The surface our binder covers is a largely hydrophobic patch of helices, bordered by an exposed strand and several loops. It belongs to a Hyphomicrobiales protein involved in the catabolism of external DNA, and our sequence may be just one domain of it.

Here is the target: MNYRHIYHAGNFADVFKHIIVTRIVEYLKRKEKAFRVIDTHAGIGIYNLSSLEAHKTGEWREGIQRFLSAPIPEDLKTLLDPWCNIIDALNEGEKEIVFYPGSPVLIRQLLRKQDRLTAIELHSEDYHVLAKKFSGDYQTKVLHLDGWLALNSHLPPKKSVVSFSLIHPLKNPVNFLVY

And here is the starting minibinder, 71 residues long: MSFRIRVNAPKGDLVEILEQLVEIFEEEEETGIFSHSEAFRDLLEQLESTSVSDEDELILDIDVSKFYRRR

The predicted pose of the binder on its target:
């Protein structure tokens, strides 16, 4: 699939997904045990919402822009600050949000020294942008693969399993694997 | 696009993660762009109903494309 996330970066789905991923990562960091994240549709890492592509869809306006338009409730600050602080750091000096972190940059900024990221991108041009961004980062592998195919070679060891699904078992591809 | 998150962790950790997500999305539902807090609460209740110990490692498998809605 020739999907280019720049057209969709920071939309409501991104905000939803990134909050969930942030809480998973931040909670697992409370224990010393190392964990690994596999991001099967990584994209380019950082998106410029001022780009022509982002403006053509305007989807980020009803996503991240709308979310940030109101103060974060005080009782949620501890839960959301790890994500919001990364966004704020990317936009230091800007009056409005311009840069939005894609999942591999978000995850990598949250990880500890013992934790690992594998970021997978199928689109050749986007892969090369992403690979350059993570060049020299020993904690991150960047793979030029179909994310669904790569999961078979990177799956965690078998463990006792209880699967929970709100609707149906795994007919859709896995976008994030944490173990 | 369909988004799916799979987490392998002890039951107790998965419960705490889900409790935090419920807290965020229940408050966000009142003021924000999401309306799926009930789905996370249902998932939490399913997990808590299992008879395994909090130390047992489970796989939590979430299709997140079905956990959100625009307002």
């Amino acid at each position: 699939m020739n999907y280019r996330h720049i057209y969709h970066a920071g939309n409501f789905a991104d905000v939803f997904k990134h909050i969930i991923v942030t809480r998973i990562v931040e909670y697992l960091k409370r224990k010393e045990k190392a964990f690994r994240v596999i991001d099967t549709h990584a994209g380019i890492g950082i998106y410029n919402l001022s780009s022509l592509e982002a403006h053509k869809t305007g989807e980020w306006r009803e996503g991240i822009q709308r979310f940030l338009s109101a103060p974060i409730p005080e009782d949620l600050k501890t839960l959301l600050d790890p994500w919001c602080n990364i966004i704020d750091a990317l936009n230091e000096g800007e009056k409005e949000i311009v840069f939005y972190p894609g999942s591999p940059v978000l995850i990598r900024q949250l990880l500890r020294k013992q934790d690992r990221l594998t970021a997978i991108e199928l689109h050749s041009e986007d892969y090369h942008v992403l690979a350059k961004k993570f060049s020299g980062d020993y904690q991150t592998k960047v793979l030029h693969l179909d994310g669904w195919l790569a999961l078979n070679s990177h799956l965690p060891p078998k463990k006792s399993v209880v699967s929970f699904s709100l609707i149906h078992p795994l007919k859709n591809p896995v976008n994030f694997l944490v173990y | 696009m369909s988004f799916r998150i799979r987490v392998n962790a002890p039951k107790g950790d998965l419960v705490e993660i889900l409790e935090q997500l419920v807290e965020i999305f229940e408050e966000e539902e009142e003021t924000g762009i999401f309306s799926h807090s009930e789905a996370f609460r249902d998932l939490l209740e399913q997990l808590e109903s299992t008879s395994v110990s909090d130390e047992d490692e489970l796989i939590l498998d979430i299709d997140v494309s079905k956990f959100y809605r625009r307002r």

The structures, and every rise or fall in binding, are computed predictions that no measurement has confirmed. We compare each mutant with the reference, the best design so far. Substitutions are always in the binder, and the residues they touch are the target's. Because they arrive in groups, any explanation is an inference.

We begin with Ile5Gln, Asp13Glu and Phe40Tyr, and predicted binding is much weaker. Gln5 finds a hydrogen bond to the backbone of target Lys17, but brings a polar amide against Ile20 and Phe176, where isoleucine sat. Tyr40 loses target Phe16, while Glu13 keeps the salt bridge to Lys31. Polarity in a greasy patch is the likely cost.

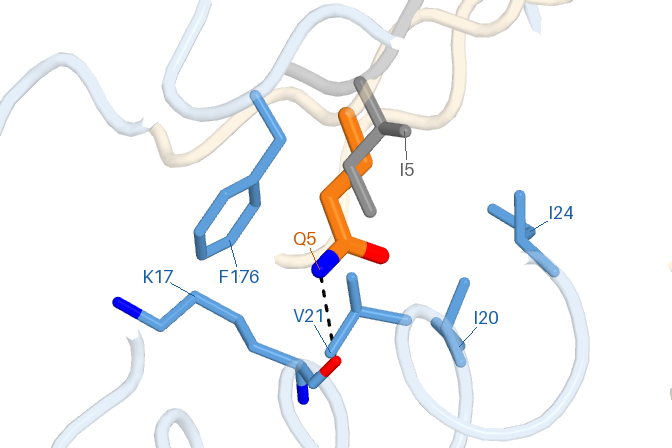
Ile5Gln beside target Lys17, Ile20 and Phe176, with the old side chain gray, the new one orange and target residues blue. Dashes in these pictures mark polar contacts in a single prediction; the discussion ignores those that don't recur across predictions.

Arg4Lys, Leu58Phe, Arg70Lys and Arg71Lys leave predicted affinity about the same. Lys4 retains the backbone pairing with target Asn175 and Phe176 and adds a hydrogen bond to the Asn172 backbone. Position 58 lets go of target Val162, and positions 70 and 71 make no lasting contact either way. The starting design remains the reference.

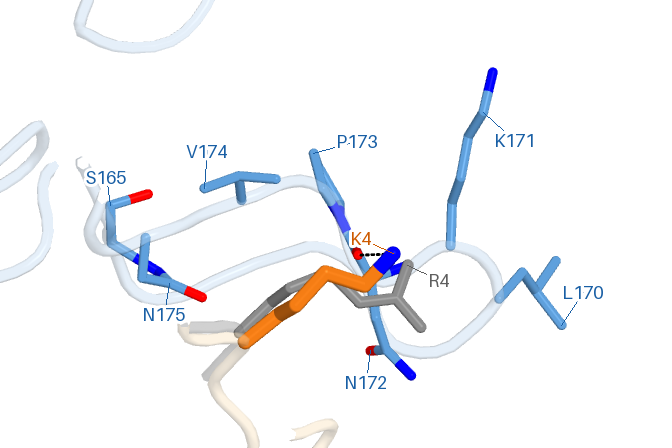
Arg4Lys near target Asn172, Pro173, Val174 and Asn175.

The mutant with Met1Val, Phe25Trp and Leu58Asn is predicted to bind far worse. Phe25 rested on target Phe16, Ile19 and Ile20; tryptophan keeps only Ile19, reaches Phe67, and the binder shifts. Positions 1 and 58 lose their contacts too, but an oversized ring at 25 is a plausible culprit.

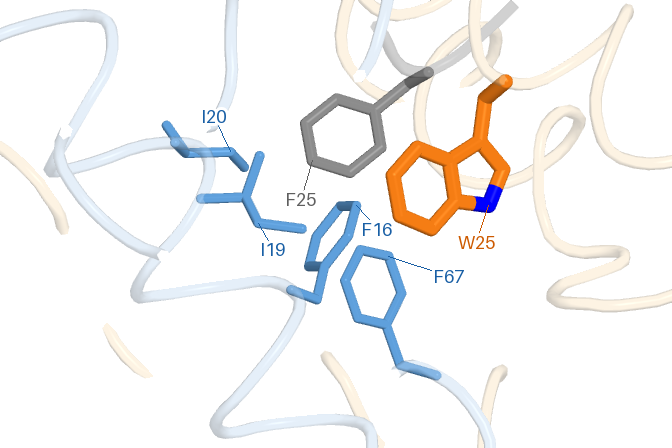
Phe25Trp among target Phe16, Ile19, Ile20 and Phe67.

Gln20Met, Leu58Met and Arg71His are disfavored by the calculation. Methionine at 20 lies against target Arg23 and Tyr27 but gives up glutamine's hydrogen bond to Arg23, which suggests that this arginine prefers a polar partner. Neither Met58 nor His71 touches the target steadily.

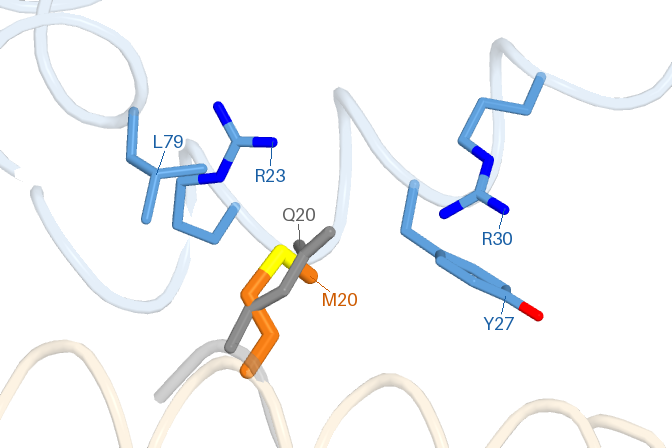
Gln20Met with target Arg23, Tyr27 and Leu79.

With Phe3Val, Leu47Met and Glu57Lys, predicted binding is essentially unchanged. Val3 still meets target Lys17 and Asn175, and Met47 still meets Phe164. Lys57 trades a salt bridge with target Lys33 for a like-charge encounter and a backbone hydrogen bond to Ser160, so that bridge seems dispensable.

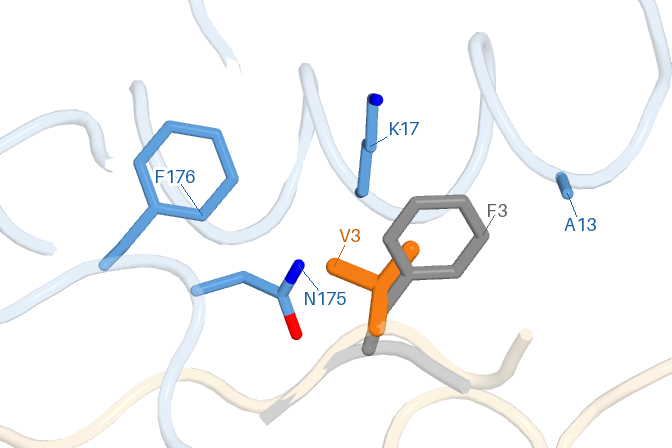
Phe3Val near target Lys17, Asn175 and Phe176.

Now take Phe3Glu, Arg4His, Asn8His and Ile33Phe: predicted binding is stronger. Glu3 forms a salt bridge with target Lys17. Both histidines preserve the strand pairing, His4 adding contacts with target Asn172 and Pro173, and His8 with Pro156. Where Ile33 touched only target Arg66, phenylalanine also reaches Phe12, Val15, Gly63 and Phe67. We cannot divide the credit, and all four pass into the new reference.

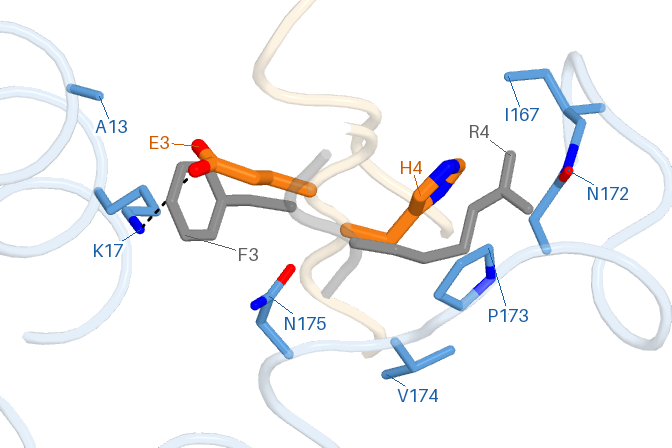
Arg4His and Phe3Glu with target Lys17, Asn172, Pro173 and Asn175.

Ile17Met, Gln20Ile and Gln46Phe give a mutant that is inferior by the score. Met17 extends to target Leu28 and Phe46 to Val162, yet Ile20 cannot hydrogen bond to target Arg23. Once again, a hydrophobic residue at binder position 20 accompanies a decline.

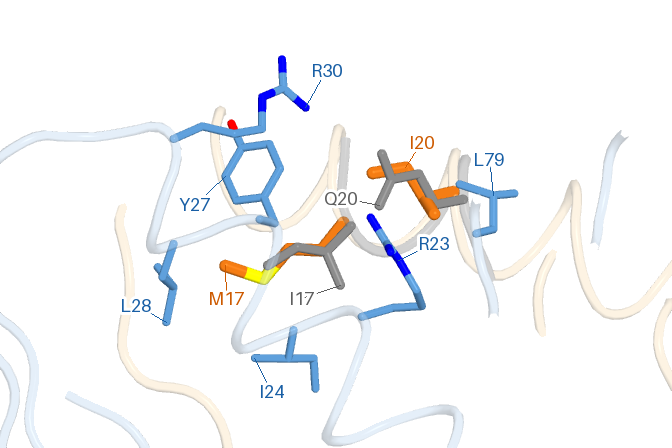
Gln20Ile and Ile17Met facing target Arg23, Ile24, Tyr27 and Leu28.

For Arg6Leu, Glu28Leu and Gln46Glu, predicted affinity is higher. Leu6 gives up target Pro169 and gains Leu177, with the strand pairing intact. Leu28 meets target Phe67 and Leu76 just as glutamate did, but without placing a charge against them, which may explain the gain. Glu46 only grazes target Phe164. This mutant becomes the reference.

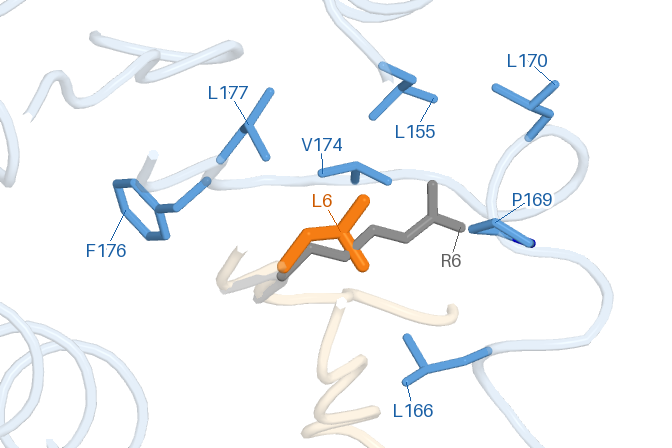
Arg6Leu near target Pro169, Val174 and Leu177.

Predicted binding is weaker with His4Phe, Phe25Leu and Glu27Ser. Phe4 keeps its side-chain contacts but loses backbone hydrogen bonds to target Pro173 and Phe176. Leu25 reaches only target Phe16, no longer Ile19 and Ile20, and Ser27 scarcely brushes Leu76. Both a frayed strand and an underfilled patch could contribute.

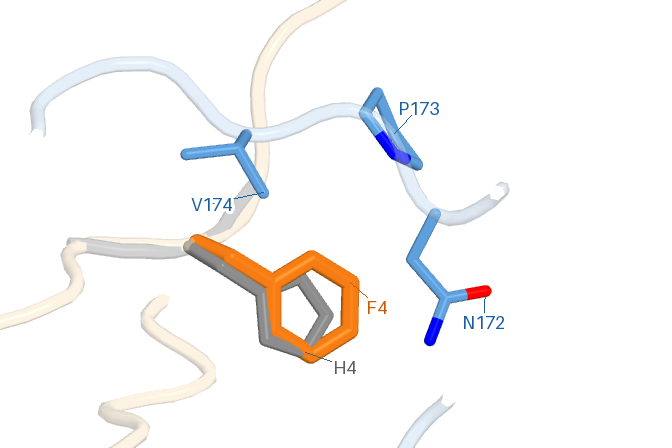
His4Phe beside target Asn172, Pro173 and Val174.

The calculation disfavors Ile17Gln, Leu28Phe and Glu46Ser. Gln17 stays on target Tyr27 but leaves Ile24, and Ser46 drops a marginal contact. Phe28 actually adds target Ile19 and Leu80 to its neighbors, so either the ring crowds the site or the loss at 17 outweighs it.

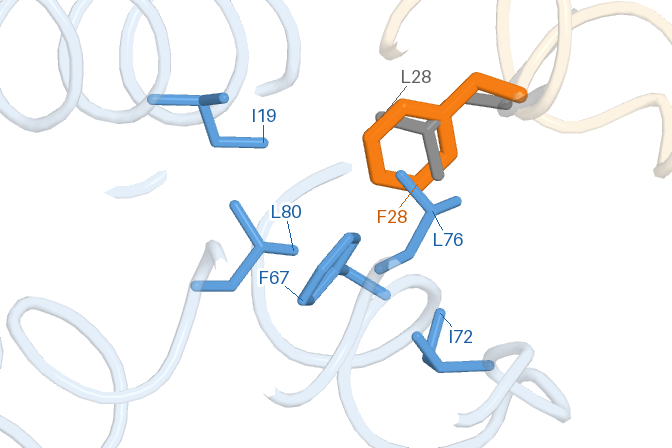
Leu28Phe among target Ile19, Phe67, Leu76 and Leu80.

Leu6Arg, Leu58Ile and Ile59Asn come out level with the reference by the score. The restored arginine keeps leucine's partners, target Val174 and Leu177, along with the backbone pairing. Positions 58 and 59 release target Val162 and Pro156, and the binder shifts. This hints that leucine at 6 was not the main source of the earlier gain, and we keep the reference.

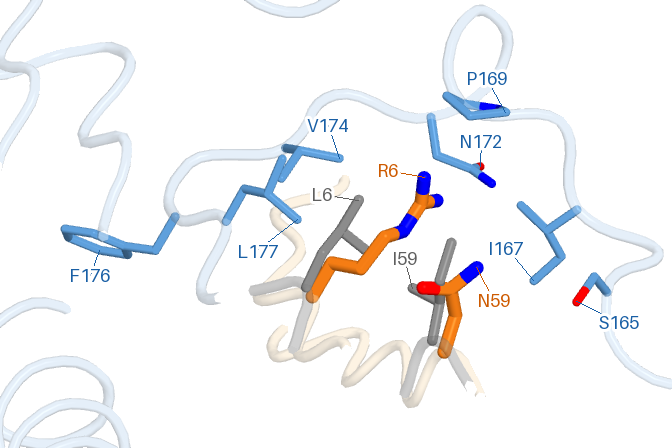
Leu6Arg and Ile59Asn, shown with target Val174, Phe176 and Leu177.

A mutant carrying Phe34Leu, Glu46Asn and Leu47Gln is predicted to bind worse. Phe34 spanned target Phe12, Phe16 and Ile19, whereas leucine holds only Phe16. Positions 46 and 47 had little contact to lose, so suspicion falls on the missing ring.

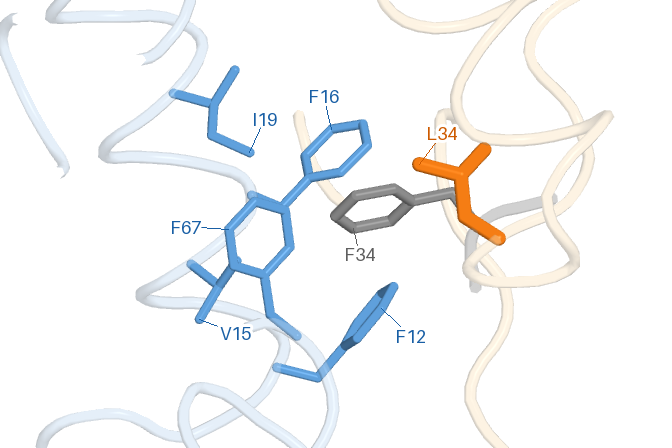
Phe34Leu with target Phe12, Phe16 and Ile19.

When Ile17Ser, Phe25Trp and Leu28Val come together, predicted affinity is far lower. Ser17 and Trp25 keep their predecessors' partners, so the contacts alone hardly explain the size of the drop. But Val28 loses target Phe67, the binder moves, and its His4 leaves Asn172 and Pro173. Tryptophan at 25 has now accompanied a shift and a large decline twice.

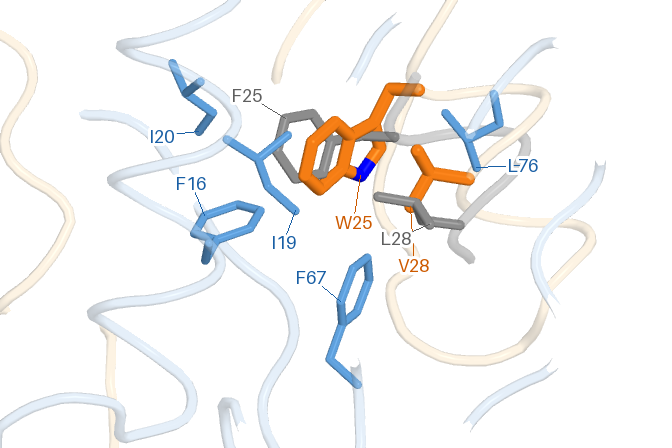
Phe25Trp and Leu28Val near target Phe16, Ile19, Ile20, Phe67 and Leu76.

Ile24Val, Glu46Gln and Phe67Leu make no real difference to predicted binding. Val24 loses target Arg23 but stays on Leu76 and Leu79, Leu67 still rests on target Phe16, and Gln46 has no steady partner. Smaller hydrophobic residues seem sufficient at 24 and 67.

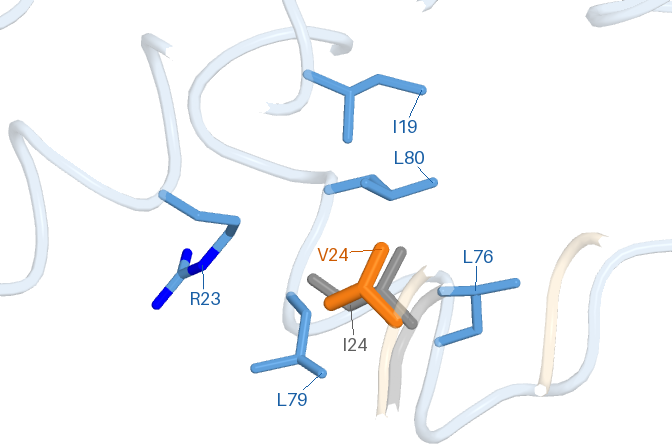
Ile24Val beside target Arg23, Leu76 and Leu79.

His8Arg, Gln20Asp, Ile24Val and Glu27Lys are neither favored nor disfavored by the calculation. Asp20 forms a salt bridge with target Arg23, and Lys27 turns a repulsion from Asp75 into another. Meanwhile Arg8 loses target Pro156 and Val24 loses Leu76. Those losses may offset the bridges, or water may simply blunt such charge pairs.

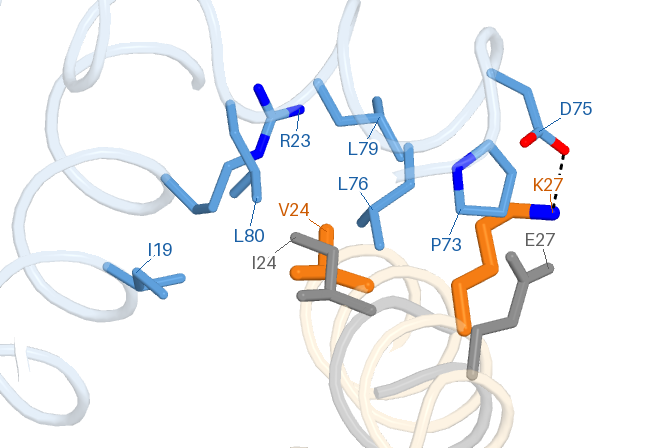
Ile24Val and Glu27Lys with target Arg23, Asp75, Leu76 and Leu79.

With Leu6Trp, Thr31Ile and Phe33Lys, the mutant is predicted to bind about as well as the reference. Trp6 spreads onto target Leu155, Ile167 and Pro169, and Ile31 stays on Pro73. Lys33 abandons target Phe12 and Arg66 but hydrogen bonds to the backbone of Phe67 and Ala70. Either both sites are tolerant, or gains and losses cancel.

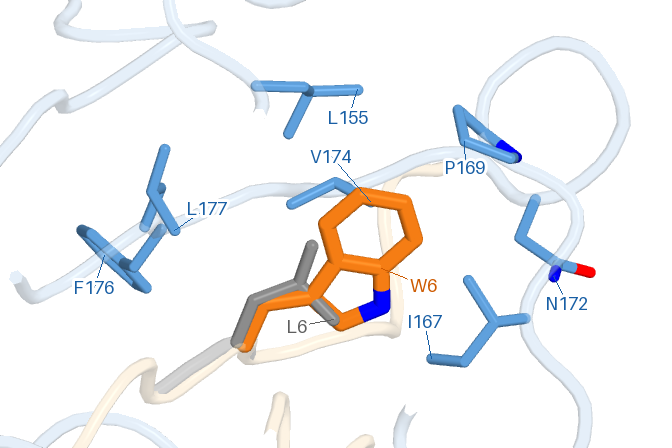
Leu6Trp among target Leu155, Ile167, Pro169, Val174 and Leu177.

Predicted affinity holds steady for Ser2Asp, Gln20Glu and Glu46Lys. Glu20 bridges to both target Arg23 and Arg30, Lys46 lies on Phe164, and Asp2 loses Pro173, as does the binder's His4. An acid at 20 again looks acceptable, without an evident advantage.

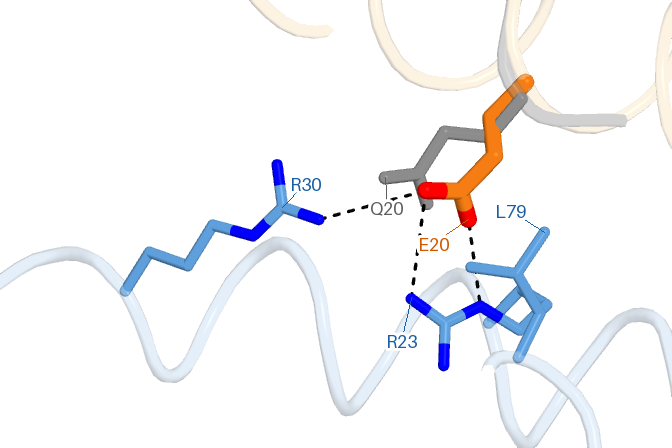
Gln20Glu near target Arg23, Arg30 and Leu79.

So the best design is the reference we already hold, carrying Phe3Glu, Arg4His, Arg6Leu, Asn8His, Glu28Leu, Ile33Phe and Gln46Glu. It is far superior to the start by the score, and its interface is modelled with confidence.

Its sequence is: MSEHILVHAPKGDLVEILEQLVEIFEELEETGFFSHSEAFRDLLEELESTSVSDEDELILDIDVSKFYRRR

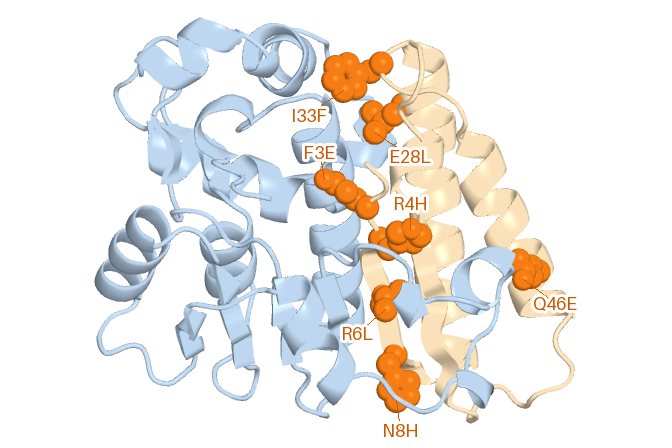
The final complex, with the target pale blue, the binder pale orange and the side chains that differ from the start as orange spheres.

What, then, does this target want? The predictions favor a binder strand, positions 4 to 8, paired with the target backbone from Asn175 to Val178, with freedom of side chain at 6. They favor hydrophobic cover for target Phe12, Phe16, Ile19, Ile20 and Ile24, supplied by the binder's Ile5, Ile17, Phe25, Phe34 and Phe40. Binder position 28 appears best served by leucine, against target Phe67 and Leu76, and position 20 by a polar or acidic partner for target Arg23. Glu3 and Phe33 fit their surroundings, though neither looks indispensable.

The calculations, always on grouped substitutions, argue against polar residues at binder positions 5, 17 and 40, tryptophan at 25, leucine at 25 or 34, and hydrophobic residues at 20. Extra salt bridges around the rim bring little predicted benefit, so attend first to the fit of the hydrophobic core.